A lone histidine sits among the aspartates and glutamates of the binding site on this target, a putative periplasmic protein from bacteria. The site is formed mostly by strands and also includes several lysines. The binder is a helical miniprotein of 90 residues. All structures and binding effects described here are computed, and none is an experimental measurement.

Target sequence: MKIKFFISLALACSMACLTSCGDKTVDPAQLPQQIQTFVKQTFPGQNISFAQKDCDFLCSHYEITLTDGTQVSFDSDDVWDKIESPMQGVPASVIPAPVATYVNASFPGIGIKKIDKERNGYEVDLLNGIEVKLNQQGALMEMDD

Starting binder sequence: QFSLKQRYLLSKASSGEKPLILRFMEVYIELKKNPRYRKLARDFLDDFVKAFDGEISYEKLERKAEKYKRRYPGAARYFDEFIKIIRELQ

The two are predicted to dock like this:
């Protein structure tokens, strides 16, 4: 097992160099205009302090960090699929309606630290430390505290 | 070439942690090959970095891995390996 994994790691590194560009730092000014506009509209007064491009074989995805420490990940169409904003919470303007409905009813006055869009719903971390999995309609699937 | 997160982890890891991080990266790379689980893999690597940095505990990371194993049966064998690695880091 260990020898097999060691050999596999060496082979995987060689393949990654040949078949994948890996992550690389991106000048924020070179980000797609769609992403730059999204940041200006959603996080007014923030700047992009760090950006990277994750290159998968057939797809690429941007990840950005804002000056307040907010992190945003985008899908291959440059639409956000994860926002983590531990200092200020996720802005209400981007919270999907099913998520907003659930959180406002179940945890009134509690902000959202992170939303992660998944194929079958949402993973939502609250600023009070509670984590919930919601389906696409906003119904509770799992809760961890 | 290693990703930025992989290079960060290896540059900060102790000599005892490096083999475990290399094993983690092997499993991560294999999981990421499946388009269905690429986002799951990236998200779990982010959680691993948080645990490595001490933002969350390795115990919490292990609970997240068990949750993803149940939620994504097609990826369960990869999360079994992640759980083994996380237990050795504790």
């Amino acid at each position: 097992m260990k020898i097999k994994f060691f050999i596999s790691l060496a082979l995987a590194c060689s393949m990654a160099c040949l078949t994948s560009c890996g992550d690389k730092t991106v000048d924020p000014a070179q980000l797609p205009q769609q992403i730059q506009t999204f940041v200006k509209q959603t996080f007014p007064g923030q700047n992009i302090s760090f950006a990277q491009k994750d290159c998968d074989f057939l797809c690429s995805h941007y990840e950005i960090t804002l000056t307040d420490g907010t992190q945003v990940s985008f899908d291959s169409d440059d639409v956000w699929d994860k926002i983590e904003s531990p200092m200020q919470g996720v802005p209400a303007s981007v919270i999907p309606a099913p998520v907003a409905t659930y959180v406002n009813a179940s945890f009134p006055g509690i902000g959202i630290k992170k939303i992660d869009k998944e194929r079958n719903g949402y993973e939502v971390d609250l600023l009070n430390g509670i984590e919930v999995k919601l389906n696409q309609q906003g119904a509770l699937m799992e809760m961890d505290d | 070439q290693f990703s930025l997160k992989q290079r960060y982890l290896l540059s900060k890891a102790s000599s005892g942690e490096k083999p475990l991080i290399l094993r983690f990266m092997e499993v991560y790379i294999e999981l990421k090959k499946n388009p269905r689980y690429r986002k799951l893999a990236r998200d779990f690597l982010d959680d691993f970095v948080k645990a490595f940095d001490g933002e969350i505990s390795y115990e919490k990371l292990e609970r997240k891995a068990e949750k993803y194993k149940r939620r994504y049966p097609g990826a369960a064998r990869y999360f079994d390996e992640f759980i083994k690695i996380i237990r050795e880091l504790q």

Each trial applies several swaps to the binder and compares the result with the parent sequence, meaning the best design up to that point.

## Trial 1

L22H, E26D, R38M and K67L together make a far poorer predicted binder, with no reliable bound model. In the parent, Lys67 on helix 4 forms salt bridges with target Glu123 and Asp144, which leucine cannot do. Binder Arg38 on helix 3 rests against target Asp56, while positions 22 and 26 make no lasting contact. Removing positive charge opposite an acidic surface is a plausible cause.

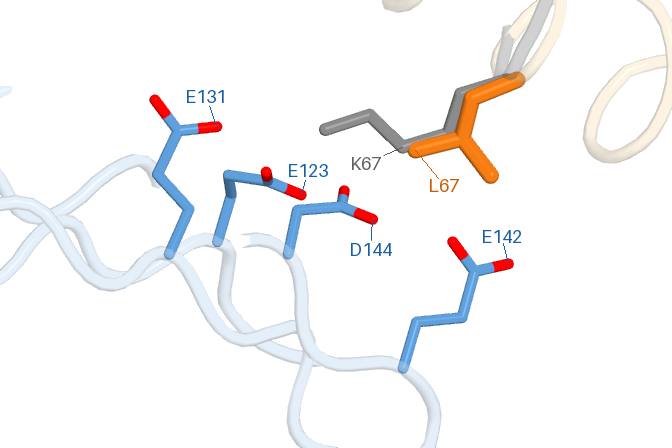
K67L is overlaid on the parent's pose near target Glu123, Glu131, Glu142 and Asp144, with the old side chain gray, the new one orange and target residues blue. Only one of the repeated predictions is pictured each time, with dashes for its possible hydrogen bonds; the text counts only contacts that most of the models share.

## Trial 2

R42Y, K67R and R71Y are favored by the calculation, and the variant becomes the parent sequence. On helix 3, Tyr42 gives up the arginine's salt bridges with target Asp54 and Asp56, but hydrogen-bonds to Asp54 and lies against it and His61. Binder Arg67 pairs with target Glu123 and Glu142. Tyr71 meets target Met141, whereas Arg71 paired with glutamates but crowded the like-charged Lys133.

The pose shifts, linking binder Arg63 to target Asp144 and binder Tyr68 to target Glu123. Tyrosine may suit these spots because it combines a broad packing surface with a hydroxyl, though no swap is tested alone.

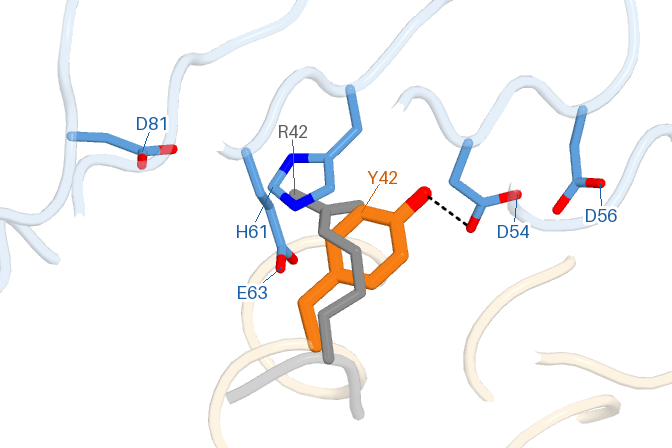
R42Y is shown with target Asp54, Asp56, His61, Glu63 and Asp81.

## Trial 3

With K5H, K39F, Y42W and D43S, predicted binding is much weaker and the binder cannot be placed with confidence. The swaps remove the charges that join binder Lys5 to target Glu63, Lys39 to target Asp116, and Asp43 to target Lys82. Tryptophan at 42 is also bulkier than tyrosine and lacks its hydroxyl. Any of these changes could contribute.

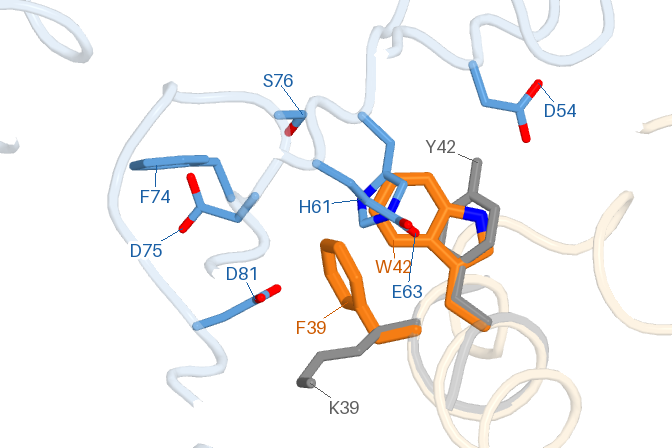
K39F and Y42W are overlaid on the parent's pose near target Asp54, His61, Glu63 and Asp81.

## Trial 4

The calculation strongly disfavors L4H, K32R and K39E, and finds no dependable complex. Leu4 on helix 1 normally lies against target Asp23 and shares a backbone hydrogen bond with it. K32R preserves the charge facing target Asp54 and Asp56. K39E, however, puts an acid where the parent meets target Asp81 and Asp116, so repulsion is a likely contributor.

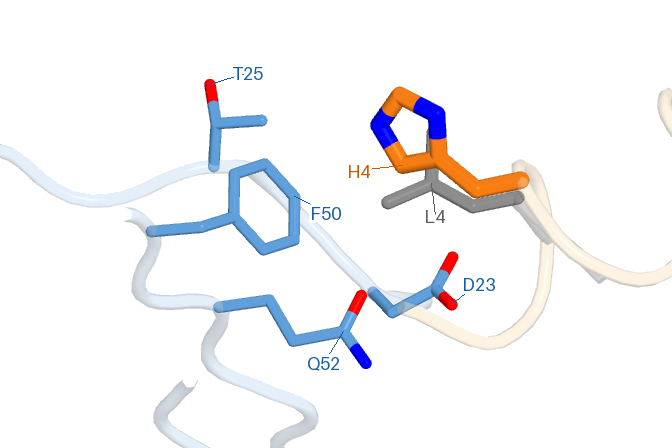
L4H is overlaid on the parent's pose near target Asp23, Thr25, Phe50 and Gln52.

## Trial 5

K32R, R63Y and K64R are expected to reduce affinity. In a shifted pose, Arg32 on helix 2 hydrogen-bonds to the backbone of target Cys55, replacing the lysine's salt bridges with Asp54 and Asp56. Tyr63 trades a salt bridge with target Asp144 for packing there and a hydrogen bond to Glu142. Arg64 moves from target Glu123 to Asp125 and Glu131, still close to Lys114. The new contacts apparently fail to make up for the old ones.

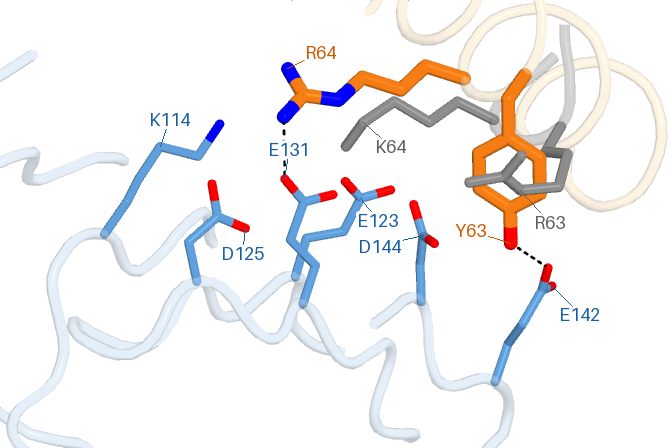
K64R and R63Y are shown with target Lys114, Glu123, Asp125, Glu131, Glu142 and Asp144.

## Trial 6

Q1F, R7K and K39L are predicted to diminish binding sharply, leaving the binder's position unresolved. Binder positions 1 and 7 have no stable target partner in the parent. Suspicion therefore falls on Lys39: leucine could mimic its hydrocarbon stem beside target Asp81, but cannot supply its charge to Asp116.

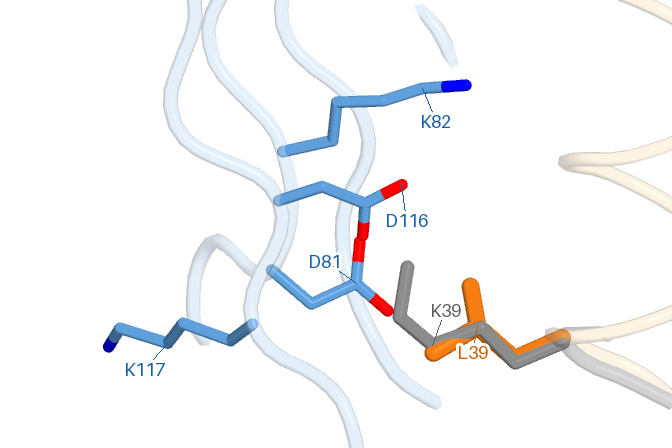
K39L is overlaid on the parent's pose near target Asp81, Lys82, Asp116 and Lys117.

## Trial 7

Predicted binding is far weaker with L4K, R38I and Y72E, and no trustworthy pose emerges. In the parent, Leu4 sits against target Asp23, Arg38 against target Cys59, and loop residue Tyr72 grazes target Glu118, Arg119 and Asn120. Lysine might seem a natural partner for Asp23, but it does not rescue this combination, which may suffer from altered packing at all of these spots.

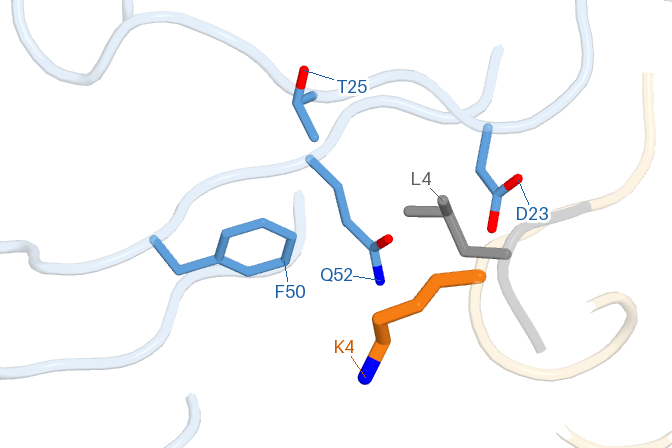
L4K is overlaid on the parent's pose near target Asp23, Thr25, Phe50 and Gln52.

## Trial 8

Y37D, K64M and Y71M are heavily disfavored by the calculation. Asp37, in a binder loop, gains a salt bridge with target Arg119, but Met64 loses the lysine's link to target Glu123, and Met71 lies against target Lys133 instead of Met141. The binder shifts, and its Tyr42 no longer hydrogen-bonds to target Asp54. A local gain thus seems to be outweighed by losses across the interface.

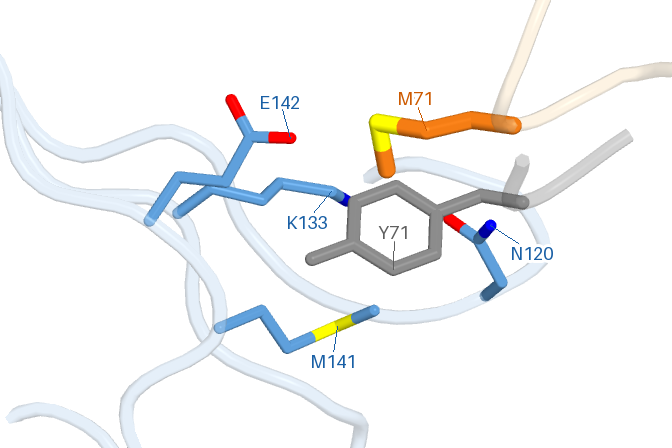
Y71M is shown with target Asn120, Lys133, Met141 and Glu142.

## Trial 9

The variant carrying L4V, K32S and R70F is a much poorer predicted binder, with no well-defined complex. Serine cannot maintain the salt bridges from Lys32 to target Asp54 and Asp56, nor phenylalanine the one from Arg70 to target Glu142. Valine also shortens the side chain beside target Asp23. Losing positive charge on both helix 2 and helix 4 may account for much of the effect.

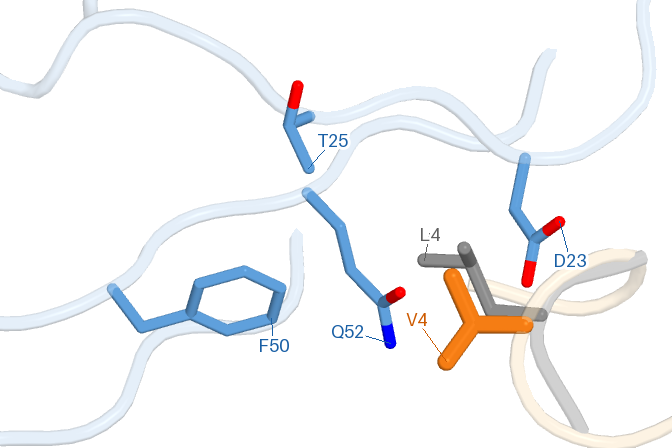
L4V is overlaid on the parent's pose near target Asp23, Thr25, Phe50 and Gln52.

## Trial 10

R36V, E55H and Y72G are expected to reduce affinity greatly. These loop swaps relieve like-charge encounters between binder Arg36 and target Arg119, and between binder Glu55 and target Glu84. Gly72 loses only the tyrosine's light contact, and the pose shifts. The contacts do not explain so large a drop, although glycine may make the loop after helix 4 too flexible.

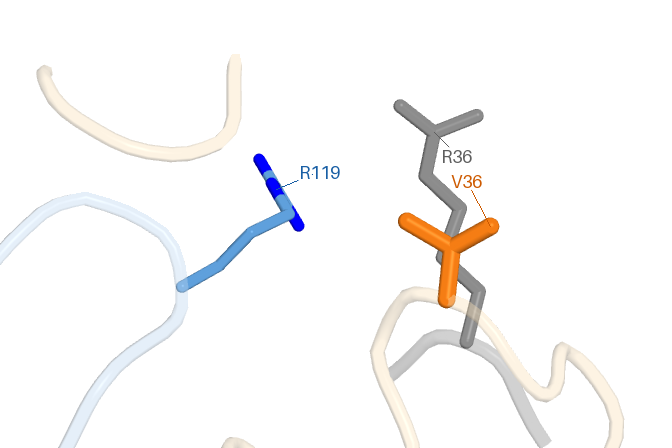
R36V is shown with target Arg119.

## Trial 11

Predicted binding is weaker with R38V, R67H and Y68K. As the pose shifts, Val38 lies against target Asp56, whereas the arginine touched Cys59. Lys68 replaces a hydrogen bond to target Glu123 with salt bridges to Glu118 and Glu123. His67 keeps contact with target Glu142 through packing and a hydrogen bond, but loses the arginine's salt bridges. Since histidine is shorter and mostly neutral, that loss may offset any gain at 68.

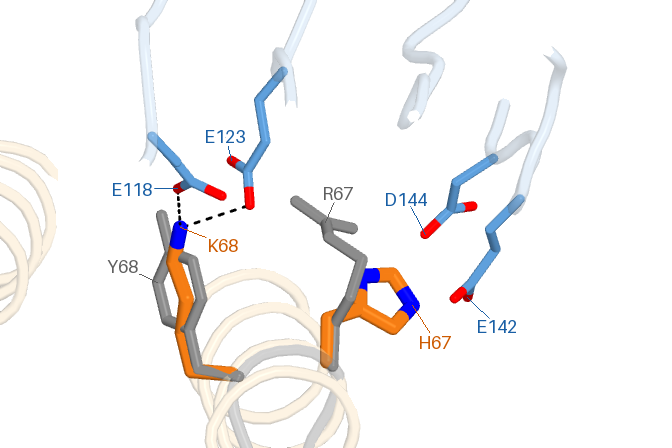
R67H and Y68K are shown, with the parent overlaid on the new pose, near target Glu118, Glu123, Glu142 and Asp144.

## Trial 12

Y42A, R67D, R70Q and Y72A are predicted to diminish binding severely, and the docking becomes uncertain. Alanine at 42 removes the ring and hydroxyl that engage target Asp54 and His61, while Y72A removes a marginal contact. On helix 4, Arg67 and Arg70 both pair with target Glu142 in the parent. Reversing one charge and neutralizing the other probably turns attraction into repulsion.

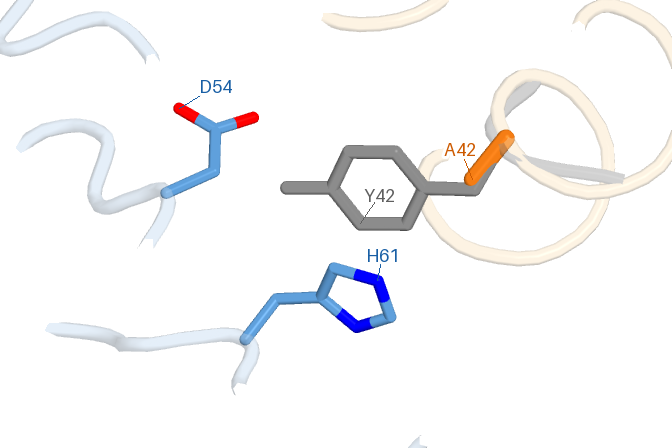
Y42A is overlaid on the parent's pose near target Asp54 and His61.

## Trial 13

S3P, R36D and Y68K are predicted to boost binding, and all three pass into the parent sequence. Lys68 again bridges target Glu118 and Glu123, this time with binder Arg38 and Arg67 retained. Asp36 only brushes target Arg119, but ends the like-charge pairing there. Pro3, like the serine, scarcely meets target Asp23, while binder Leu4 gains contact with target Thr25. Better charge matching is a reasonable explanation, though the credit cannot be divided among the swaps.

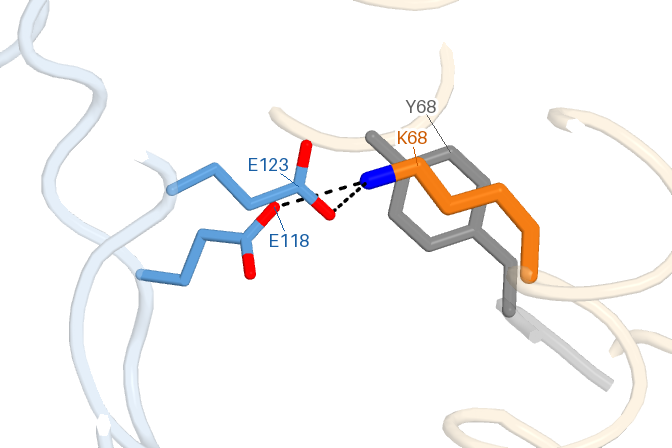
Y68K is shown with target Glu118 and Glu123.

## Trial 14

Q6I, R7K, K12N and I29A yield a better predicted binder, which becomes the parent sequence. None of these positions, on helices 1 and 2, holds a lasting target contact before or after the swaps. Direct contacts therefore do not explain the gain, which might arise from how the binder's helices settle together.

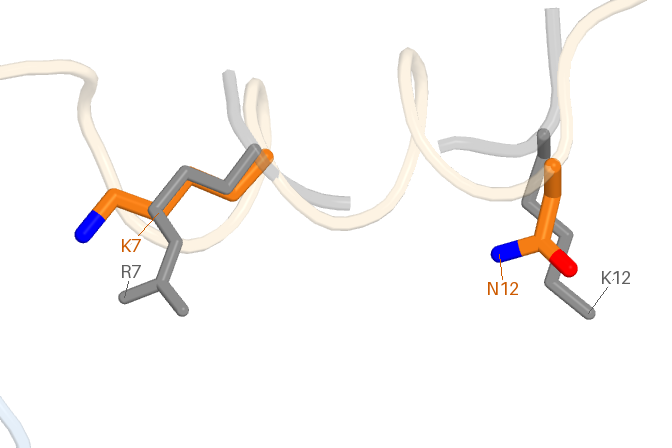
R7K and K12N are shown, with no target residue close enough to be drawn.

## Trial 15

L4N, K39R, Y42H and R67F are strongly disfavored, with no convincing bound arrangement. In the current parent, Leu4 contacts target Asp23, Lys24 and Gln52, Lys39 bridges target Asp81 and Asp116, and Arg67 bridges target Glu131 and Asp144. Arginine keeps the charge at 39, but Phe67 removes a charge, Asn4 gives up nonpolar surface, and His42 offers a smaller ring to target Asp54 and His61. The losses may be cumulative.

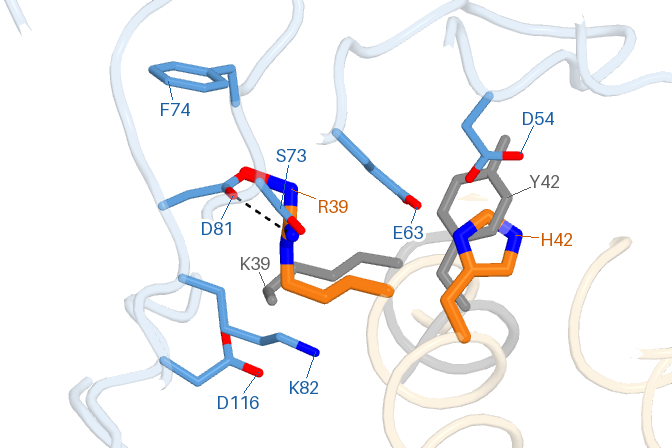
K39R and Y42H are shown with target Asp54, Glu63, Asp81, Lys82 and Asp116.

## Trial 16

P3S, D46R and Y71K are expected to reduce affinity markedly, and the model offers no reliable pose. P3S restores the starting residue near target Asp23. Arginine at 46 could complement target Glu63, but it forfeits the aspartate's salt bridge with target Lys82. Lysine at 71 removes the ring against target Met141 and the hydroxyl available to Glu142. Adding positive charge appears insufficient on a surface that carries lysines of its own.

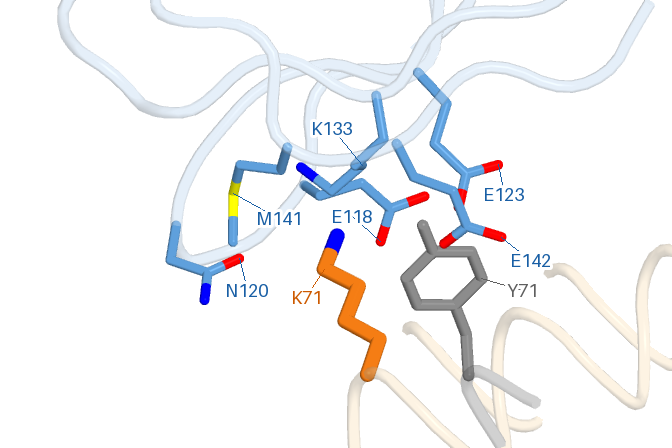
Y71K is shown with target Glu118, Glu123, Lys133, Met141 and Glu142.

## Trial 17

Predicted binding is much weaker with P3E, R38M, K39A and K68G, and the complex is poorly defined. The swaps remove the charges linking Arg38 to target Asp56, Lys39 to target Asp81 and Asp116, and Lys68 to target Glu118 and Glu123. Glu3 also brings an acid near target Asp23. Each change plausibly worsens the electrostatic match.

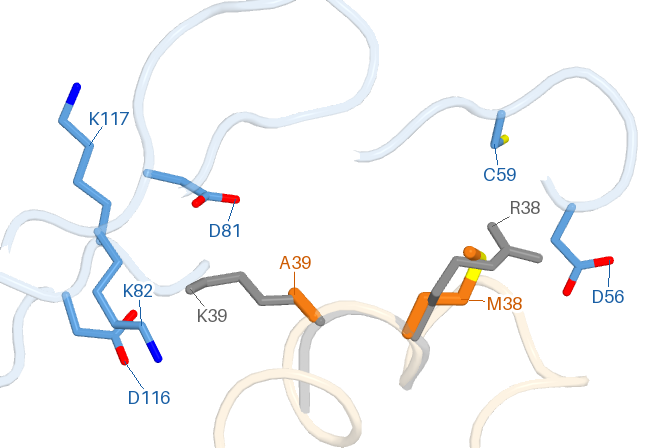
K39A and R38M are overlaid on the parent's pose near target Asp56, Cys59, Asp81 and Asp116.

## Trial 18

P3A, K39F and R70N give a far poorer predicted binder that lacks a dependable placement. Binder Pro3 contributes little direct contact, so the likelier causes are the loss of Lys39 beside target Asp81 and Asp116 and of Arg70 beside target Glu142. Neither phenylalanine nor asparagine can form those salt bridges.

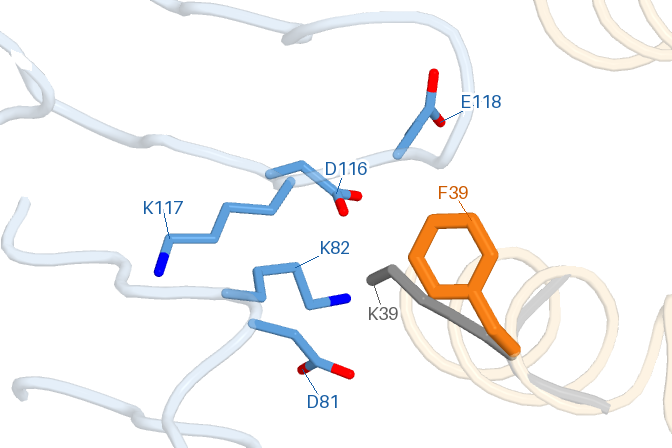
K39F is overlaid on the parent's pose near target Asp81, Lys82, Asp116, Lys117 and Glu118.

## What the predictions favor

The best design overall comes from trial 14 and accumulates the swaps of trials 2, 13 and 14. Its predicted binding is far stronger than that of the starting binder, and its interface is modelled with confidence.

Final binder sequence: QFPLKIKYLLSNASSGEKPLILRFMEVYAELKKNPDYRKLAYDFLDDFVKAFDGEISYEKLERKAERKKRYYPGAARYFDEFIKIIRELQ

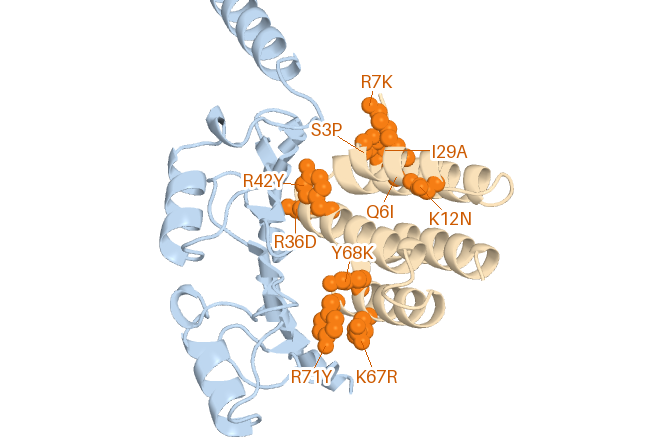
The final complex shows the target in pale blue and the binder in pale orange, with side chains that differ from the start as orange spheres.

The predictions favor positive side chains placed opposite the target's acids. On helix 4, binder Arg67, Lys68 and Arg70, supported by Lys60 and Lys64, cover target Glu118, Glu123, Glu131, Glu142 and Asp144. On helix 3, Lys39 engages target Asp81 and Asp116, and Arg38 engages target Asp56. Binder Lys32 and Lys5 add links to target Asp54 and Glu63.

Other positions appear to need different chemistry. Tyrosines at binder positions 42 and 71 pack against target His61 and Met141 while hydrogen-bonding to neighboring acids. Binder Leu4 fits beside target Asp23, Lys24 and Gln52, and binder Asp43 and Asp46 complement target Lys82.

The calculations argue against neutralizing or reversing the charges at binder positions 38, 39, 67 and 70, and against replacing Leu4, Tyr42, Tyr71 or Tyr72. Every variant that replaces Lys39 is strongly disfavored, even one with arginine. Because swaps always come in groups, these preferences are inferences from recurring patterns, and the contribution of any single residue remains uncertain.